# A helical minibinder against phosphopantetheine adenylyltransferase

A phenylalanine at the start of a target helix marks this site, with a proline just before it and acidic side chains farther along. The target is phosphopantetheine adenylyltransferase from Chloroflexota, an enzyme of coenzyme A biosynthesis, and the binder has 73 residues. Every structure and outcome here reflects a computer's prediction of the interface, with nothing measured in a laboratory.

Target sequence: MRVVLGGTFSPLHDGHRALLRYATSQATELVIGVTVNSMVQGKQHPIAPFAERVEGVLDFVRTLTPDLPVTIAPLHDTYGHTVSEDYDLLVVSPETLVGAQRINIKRREAGKPPLRIAEIAWVLAEDGHPISSTRIWAGEIDEYGHLVS

Starting binder: SEEEEKEFEKEFKIAEKIYAKRFKASGGSNEKLLEKQLKQKREQFDKRLEEYRNGEISMEELLFLLIFFFFFS

A model of the two together, with the target as the first chain:
Amino acid sequence: MRVVLGGTFSPLHDGHRALLRYATSQATELVIGVTVNSMVQGKQHPIAPFAERVEGVLDFVRTLTPDLPVTIAPLHDTYGHTVSEDYDLLVVSPETLVGAQRINIKRREAGKPPLRIAEIAWVLAEDGHPISSTRIWAGEIDEYGHLVS
Amino acid sequence: SEEEEKEFEKEFKIAEKIYAKRFKASGGSNEKLLEKQLKQKREQFDKRLEEYRNGEISMEELLFLLIFFFFFS
């Protein structure tokens, strides 16, 4: 079971952890795409260095499953390698579902079978709204969805 | 480019710091061993960086190798 997901993971929050928790539960091999800093230029908030984001993701995955084979794939574009490579499962959030469906359209055009998609529900903050990196950087919530202000 | 080179060096130094912190946290007290390992990783990365400069590998491949040297080897 070769499972793939991708993201920026800056900061890592409980929404990301839900995706990673599900992916690790399904995988015998996990591929995690992490965006490079050149891909995230012009964001409204700072993005941590690539190596720090990778450290955070790997640390969390190792707390769940220390022996699972994991590969980090640096991403210059969203899920570019998922068009050409074979995976058994693509794990997404509701926000990224449309992008995953577009990948499967491109795979069909290239004569490849579609990736199976697992959509993981939003993780909600204490106020009932989704946890997001933008809200954390704005100082509204912490990485666990607790209200700060 | 010069901006890319600065970014690659920044990422190397961050990965180096993470590795050193973890070496000490795992009970490692042999500073000469740590220094030798970091020197080897610098040499390996500089070789791959030259390959990137020559168009032999991509930015994604270079960053993959950086992560591999510090987190998986």
């Amino acid at each position: 079971m070769r499972v793939v997901l991708g993201g920026t993971f800056s900061p890592l929050h409980d929404g990301h952890r839900a995706l990673l928790r599900y992916a690790t539960s399904q995988a015998t091999e996990l591929v995690i795409g992490v965006t490079v800093n050149s891909m995230v230029q012009g964001k409204q908030h700072p993005i941590a260095p690539f190596a720090e984001r990778v450290e955070g993701v790997l640390d969390f995955v190792r707390t769940l499953t220390p022996d699972l084979p994991v590969t980090i794939a640096p991403l210059h574009d969203t899920y570019g390698h998922t068009v050409s490579e074979d995976y058994d499962l693509l794990v997404v959030s509701p926000e990224t579902l449309v992008g995953a469906q577009r990948i499967n359209i491109k795979r069909r055009e290239a004569g490849k079978p579609p990736l199976r998609i697992a959509e993981i529900a939003w993780v909600l903050a204490e106020d009932g709204h989704p946890i997001s990196s933008t809200r954390i950087w704005a100082g509204e919530i912490d990485e666990y969805g607790h209200l700060v202000s | 480019s010069e901006e890319e080179e600065k970014e690659f060096e920044k990422e190397f130094k961050i990965a180096e710091k993470i590795y050193a912190k973890r070496f000490k946290a795992s009970g490692g007290s042999n500073e000469k061993l740590l220094e030798k390992q970091l020197k080897q990783k610098r040499e390996q990365f500089d070789k791959r960086l030259e390959e990137y400069r020559n168009g032999e590998i991509s930015m994604e491949e270079l960053l993959f190798l950086l992560i591999f040297f510090f987190f998986f080897s």

The phenylalanine is the target's F50. From binder helix 1, E11 lies against target P49 and F50 and hydrogen-bonds to the backbone of F50 and A51. Binder I14 covers target P49, A51 and E52, while binder I18 rests on E55 and binder R22 forms salt bridges with E55 and D59.

From binder helix 3, M59 and E60 meet target H76, L63 and F64 meet target P74, and I67 sits against target F50, V54 and I72. Binder F71 and F72 both reach target L58. Each variant is made from the current lead and compared with it, beginning with the starting binder.

## Helix 3 and its neighbors

A15N with F71W ranks about level with the current lead and is not kept. The binder adopts a different pose: position 71 leaves target E55 and L58 for V98 and G99, and position 15 goes from grazing A51 to grazing R102. The tie therefore says little about how tryptophan fits the original site.

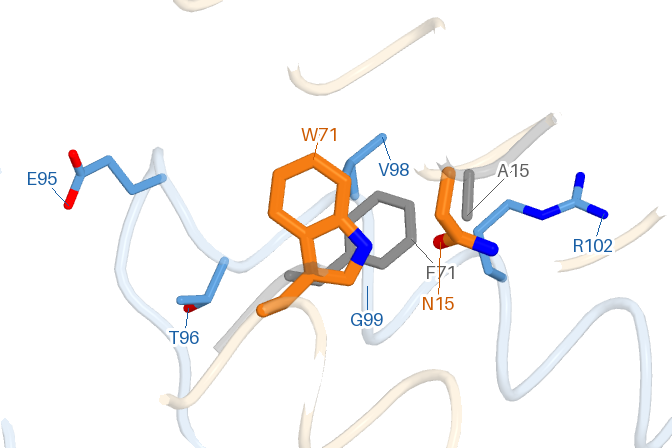
F71W and A15N near target V98, G99 and R102, with the old binder laid onto the new pose; in the close-ups, old side chains are gray, new ones orange and target residues blue. In every panel, a dashed line is a polar contact in that particular model; the discussion ignores those that don't recur across predictions.

M59R is predicted to weaken binding sharply. The methionine lies against target H76, whereas the arginine variant has no reliable pose. A neutral, flexible side chain probably suits the histidine ring better than a charged one.

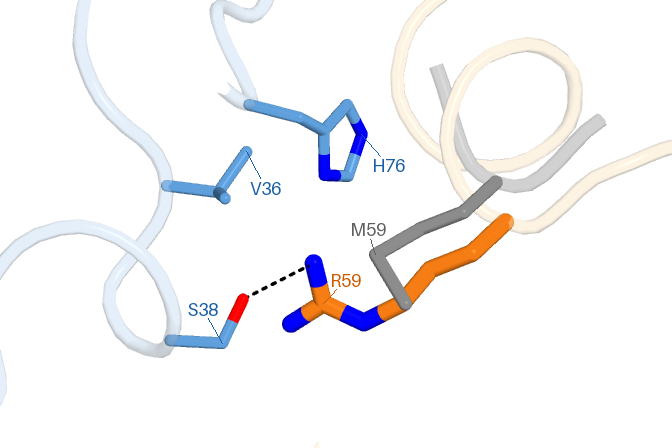
M59R with target V36, S38 and H76.

E11W with F71M ranks far worse, and the binder cannot be placed with confidence. Tryptophan lacks the carboxylate with which E11 can accept hydrogen bonds from the target backbone, and methionine removes the ring lying on target E55 and L58. Either change could contribute.

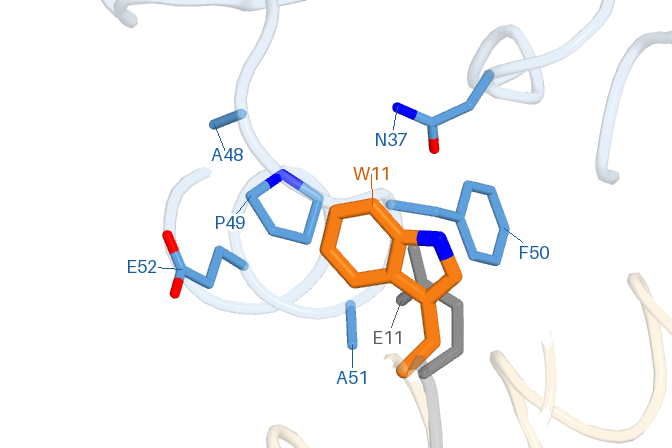
E11W near target P49, F50 and A51, with the variant laid onto the earlier pose.

F72M is computed to be unfavorable. The phenylalanine, just past the end of helix 3, packs against target L58 and I72, but methionine only brushes L58, R62 and V70. Binder F71 also loses target E55, although binder I18 picks up E52. The broad ring seems to cover this patch better than a thin chain does.

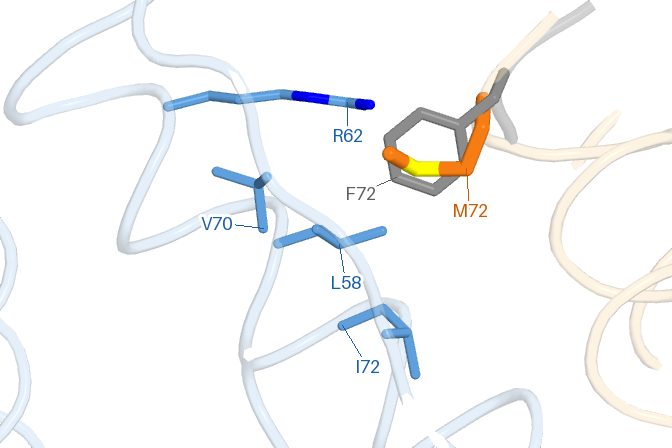
F72M with target L58, R62, V70 and I72.

F71V is predicted to destabilize the complex greatly, leaving no dependable pose. Valine is still nonpolar, but it is probably too short to span target E55 and L58 as phenylalanine does. Its branching near the backbone is also less suited to a helix.

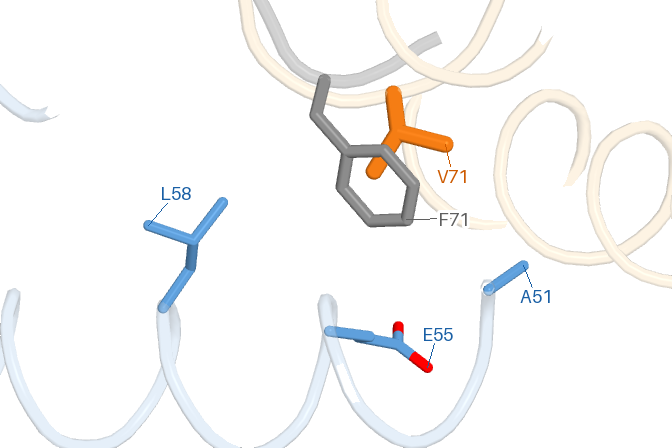
F71V with target A51, E55 and L58.

## Helix 1 and the facing edge of helix 3

E11Y together with R22Q ranks much worse. The pair removes the glutamate bonded to the backbone of target F50 and A51, along with the positive charge paired with E55 and D59. With no trustworthy pose and both ends of the contact strip altered, the cost cannot be divided between them.

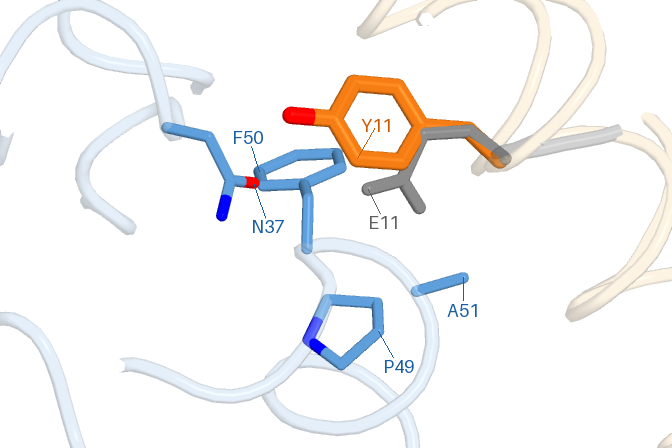
E11Y near target N37, P49, F50 and A51, with the variant laid onto the earlier pose.

K10H leaves predicted binding essentially unchanged and is not carried forward. Lysine and histidine both just skim target P49, as expected at the rim of an interface. A salt bridge appears between binder K21 and target E55, without a clear gain overall.

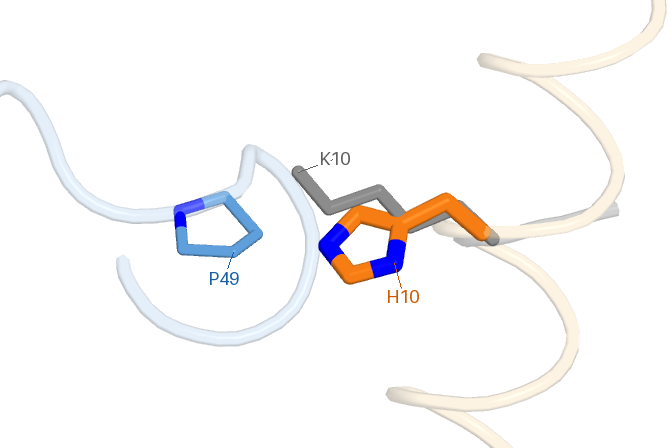
K10H beside target P49.

F71N is computed to be highly unfavorable. A small polar amide replaces the ring on target E55 and L58, and no convincing pose remains. Taken with valine, this suggests that the original site needs both reach and nonpolar surface at position 71.

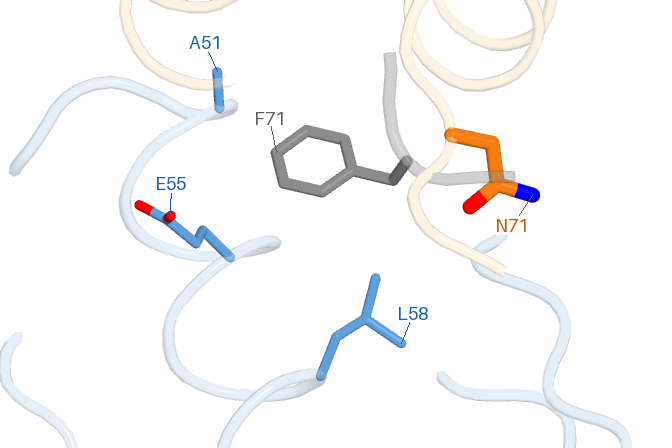
F71N with target A51, E55 and L58.

With I67G, predicted binding weakens severely and the pose becomes uncertain. Isoleucine occupies the hydrophobic patch formed by target F50, V54 and I72. Glycine offers that patch no side chain and may also loosen helix 3.

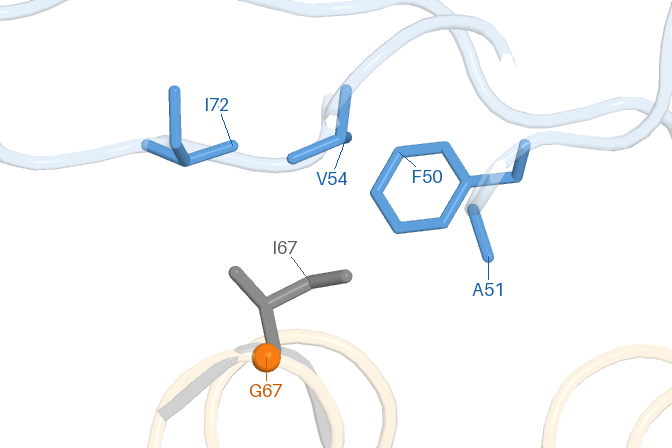
I67G near target F50, V54 and I72, with the variant laid onto the earlier pose.

The pair I14L and R22Y ranks far below the current lead and yields no reliable pose. Leucine changes the shape presented to target P49, A51 and E52, while tyrosine cannot form salt bridges with E55 and D59. The charge loss is a plausible cause, but the leucine's effect is not separated from it.

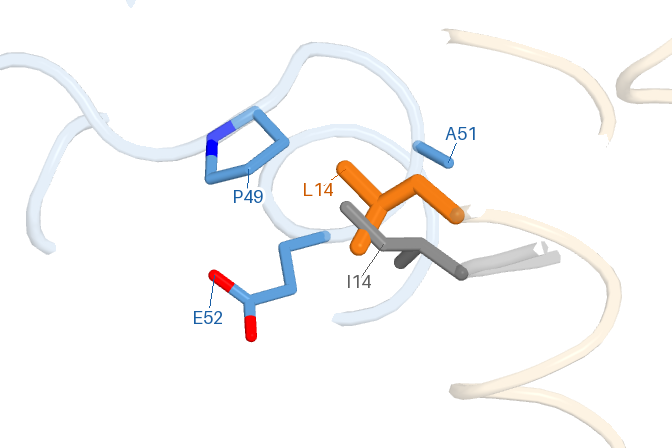
I14L with target P49, A51 and E52.

R22Q alone is predicted to destabilize the complex markedly, again without a settled pose. Glutamine can hydrogen-bond but is neutral, so the result points to a need for positive charge opposite target E55 and D59. This replacement is enough to account for the earlier result with E11Y, leaving that tyrosine's own effect unknown.

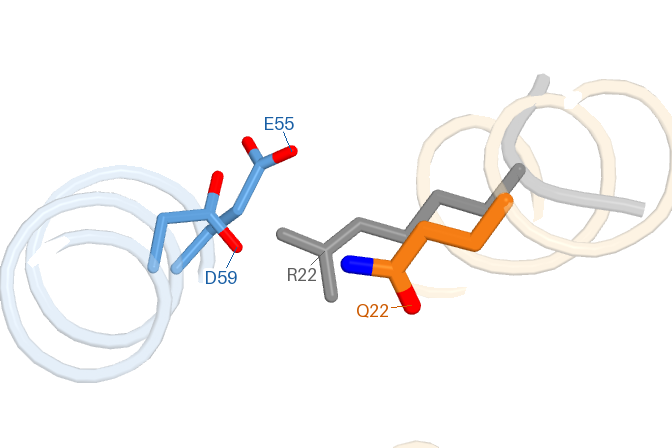
R22Q with target E55 and D59.

## The hydrophobic patch and the acidic face

I67A ranks worse. Alanine makes no consistent contact with the target, where isoleucine touches F50, V54 and I72. Binder I18 gains target A51 and E52, and binder F71 gains V54, but these apparently do not make up the loss. The penalty is milder than with glycine, perhaps because alanine supports the helix.

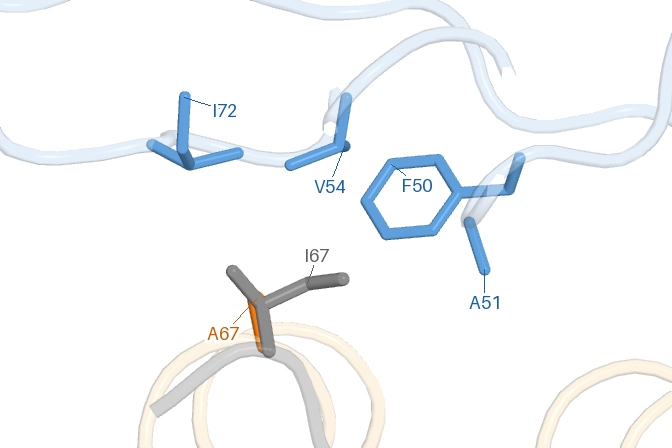
I67A with target F50, A51, V54 and I72.

F72L is predicted to weaken binding. Leucine keeps target L58 but loses target I72. Elsewhere, binder L63 loses V36 and binder I67 loses V54, while new contacts include a hydrogen bond from binder E60 to target H81. As with methionine, a nonpolar chain seems unable to match the ring's coverage.

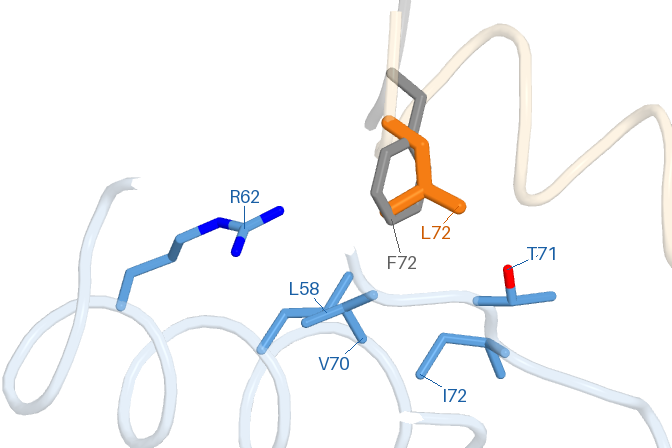
F72L with target L58, R62, V70 and I72.

Combining A15G and R22W is computed to be strongly unfavorable, and the binder's placement is uncertain. Alanine has only a glancing contact with target A51, but glycine could make helix 1 less stable. Tryptophan gives up the salt bridges to E55 and D59, which fits the other neutral replacements at 22 without isolating the cause.

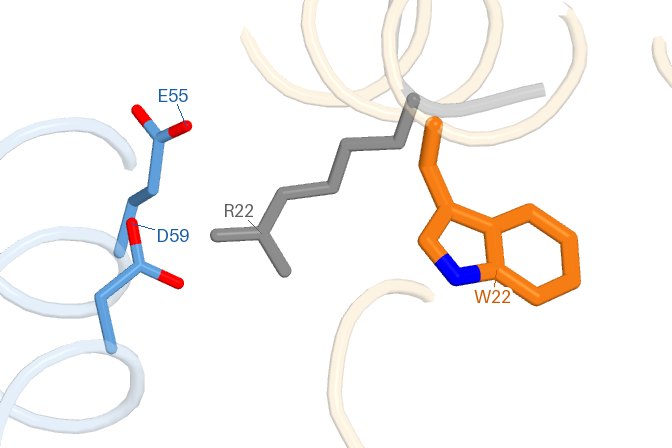
R22W near target E55 and D59, with the variant laid onto the earlier pose.

F71M with F72L ranks below the current lead. Position 71 trades target E55 and L58 for A51 and a backbone hydrogen bond to R62, while L72 retains only L58. F72L alone carries a broadly similar penalty, so methionine may be tolerated at 71, possibly because it is long and nonpolar.

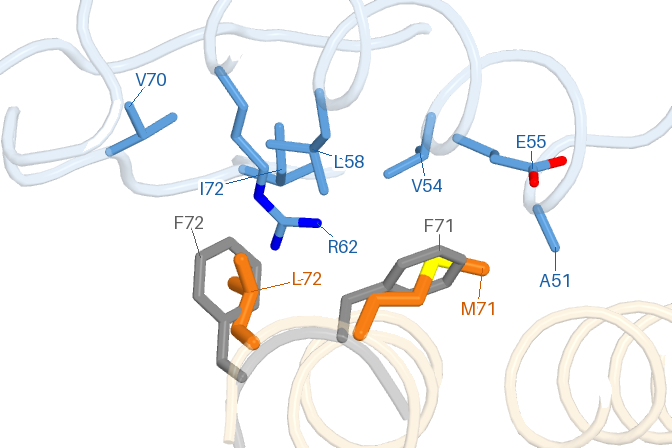
F71M and F72L with target A51, E55, L58, R62 and I72.

I67V is predicted to strengthen binding and becomes the current lead. Valine touches the same target residues as isoleucine, F50, V54 and I72, with one carbon fewer. Binder F71 now reaches V54, and binder E7 reaches N37. The smaller branched side chain may let the binder settle closer while still filling a space that alanine leaves open.

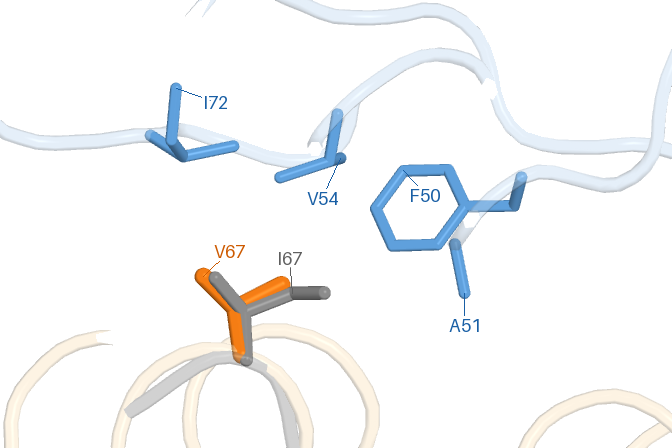
I67V with target F50, A51, V54 and I72.

K21R with R22K, added to the V67 design, is predicted to stabilize the complex, and both replacements are carried forward. Beforehand, K21 has no steady contact, and R22 pairs with target D59 while lying close to the like charge of target R62. Afterward, R21 forms a salt bridge with E55, and K22 lies against E55 and pairs with both E55 and D59. Better charge matching and less repulsion could each help, so the credit belongs to the pair.

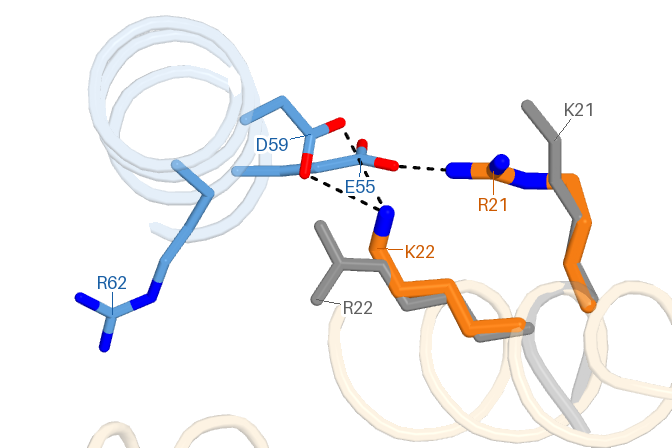
K21R and R22K with target E55, D59 and R62.

I14S with K22R ranks far worse than this lead. Serine keeps target P49 but loses A51 and E52, while arginine retains both salt bridges but no longer packs against E55. Binder E7 and E11 lose their hydrogen bonds to target N37, and binder F72 loses V70, although E60 gains a bond to the backbone of target H76. Because arginine is workable in earlier leads, lost packing at 14 is the likelier cause, though it is not tested alone.

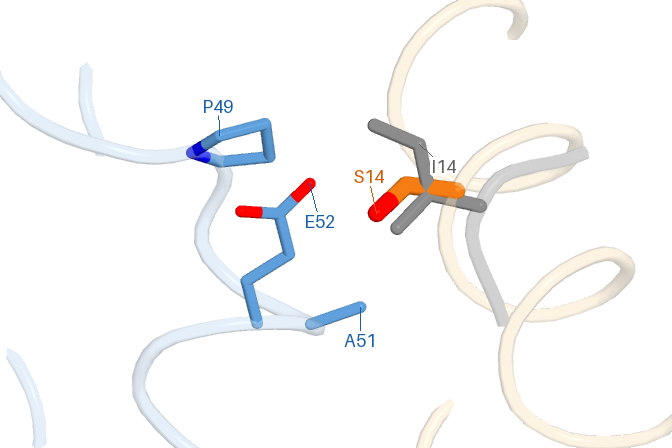
I14S with target P49, A51 and E52.

## The whole interface

The best design carries K21R, R22K and I67V. It ranks far better than the starting binder and has a confidently predicted interface.

Final binder: SEEEEKEFEKEFKIAEKIYARKFKASGGSNEKLLEKQLKQKREQFDKRLEEYRNGEISMEELLFLLVFFFFFS

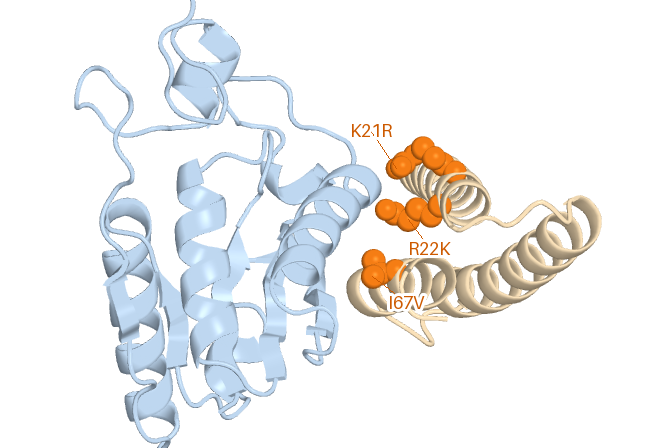
The final complex, with the target pale blue, the binder pale orange and the side chains at 21, 22 and 67 as orange spheres.

The predictions favor a compact, branched hydrophobic residue at binder position 67, against target F50, V54 and I72. Valine does best, followed by isoleucine. They favor phenylalanine at binder 71 and 72, around target L58, and methionine over arginine at 59, beside target H76. Binder L63 and F64 extend this surface over target P74 but are never varied.

On helix 1, the predictions favor positive charge facing target E55 and D59, best supplied here by R21 with K22. Binder E11 bonds to the target backbone at F50 and A51, and I14 covers P49, A51 and E52. Both look worth keeping, although they are only replaced alongside other residues. Position 10, at the rim, accepts histidine as readily as lysine.

The changes to avoid, on these predictions, are a neutral residue at binder 22, arginine at 59, glycine or alanine at 67, a short or polar side chain at 71, and loss of the aromatic ring at 72.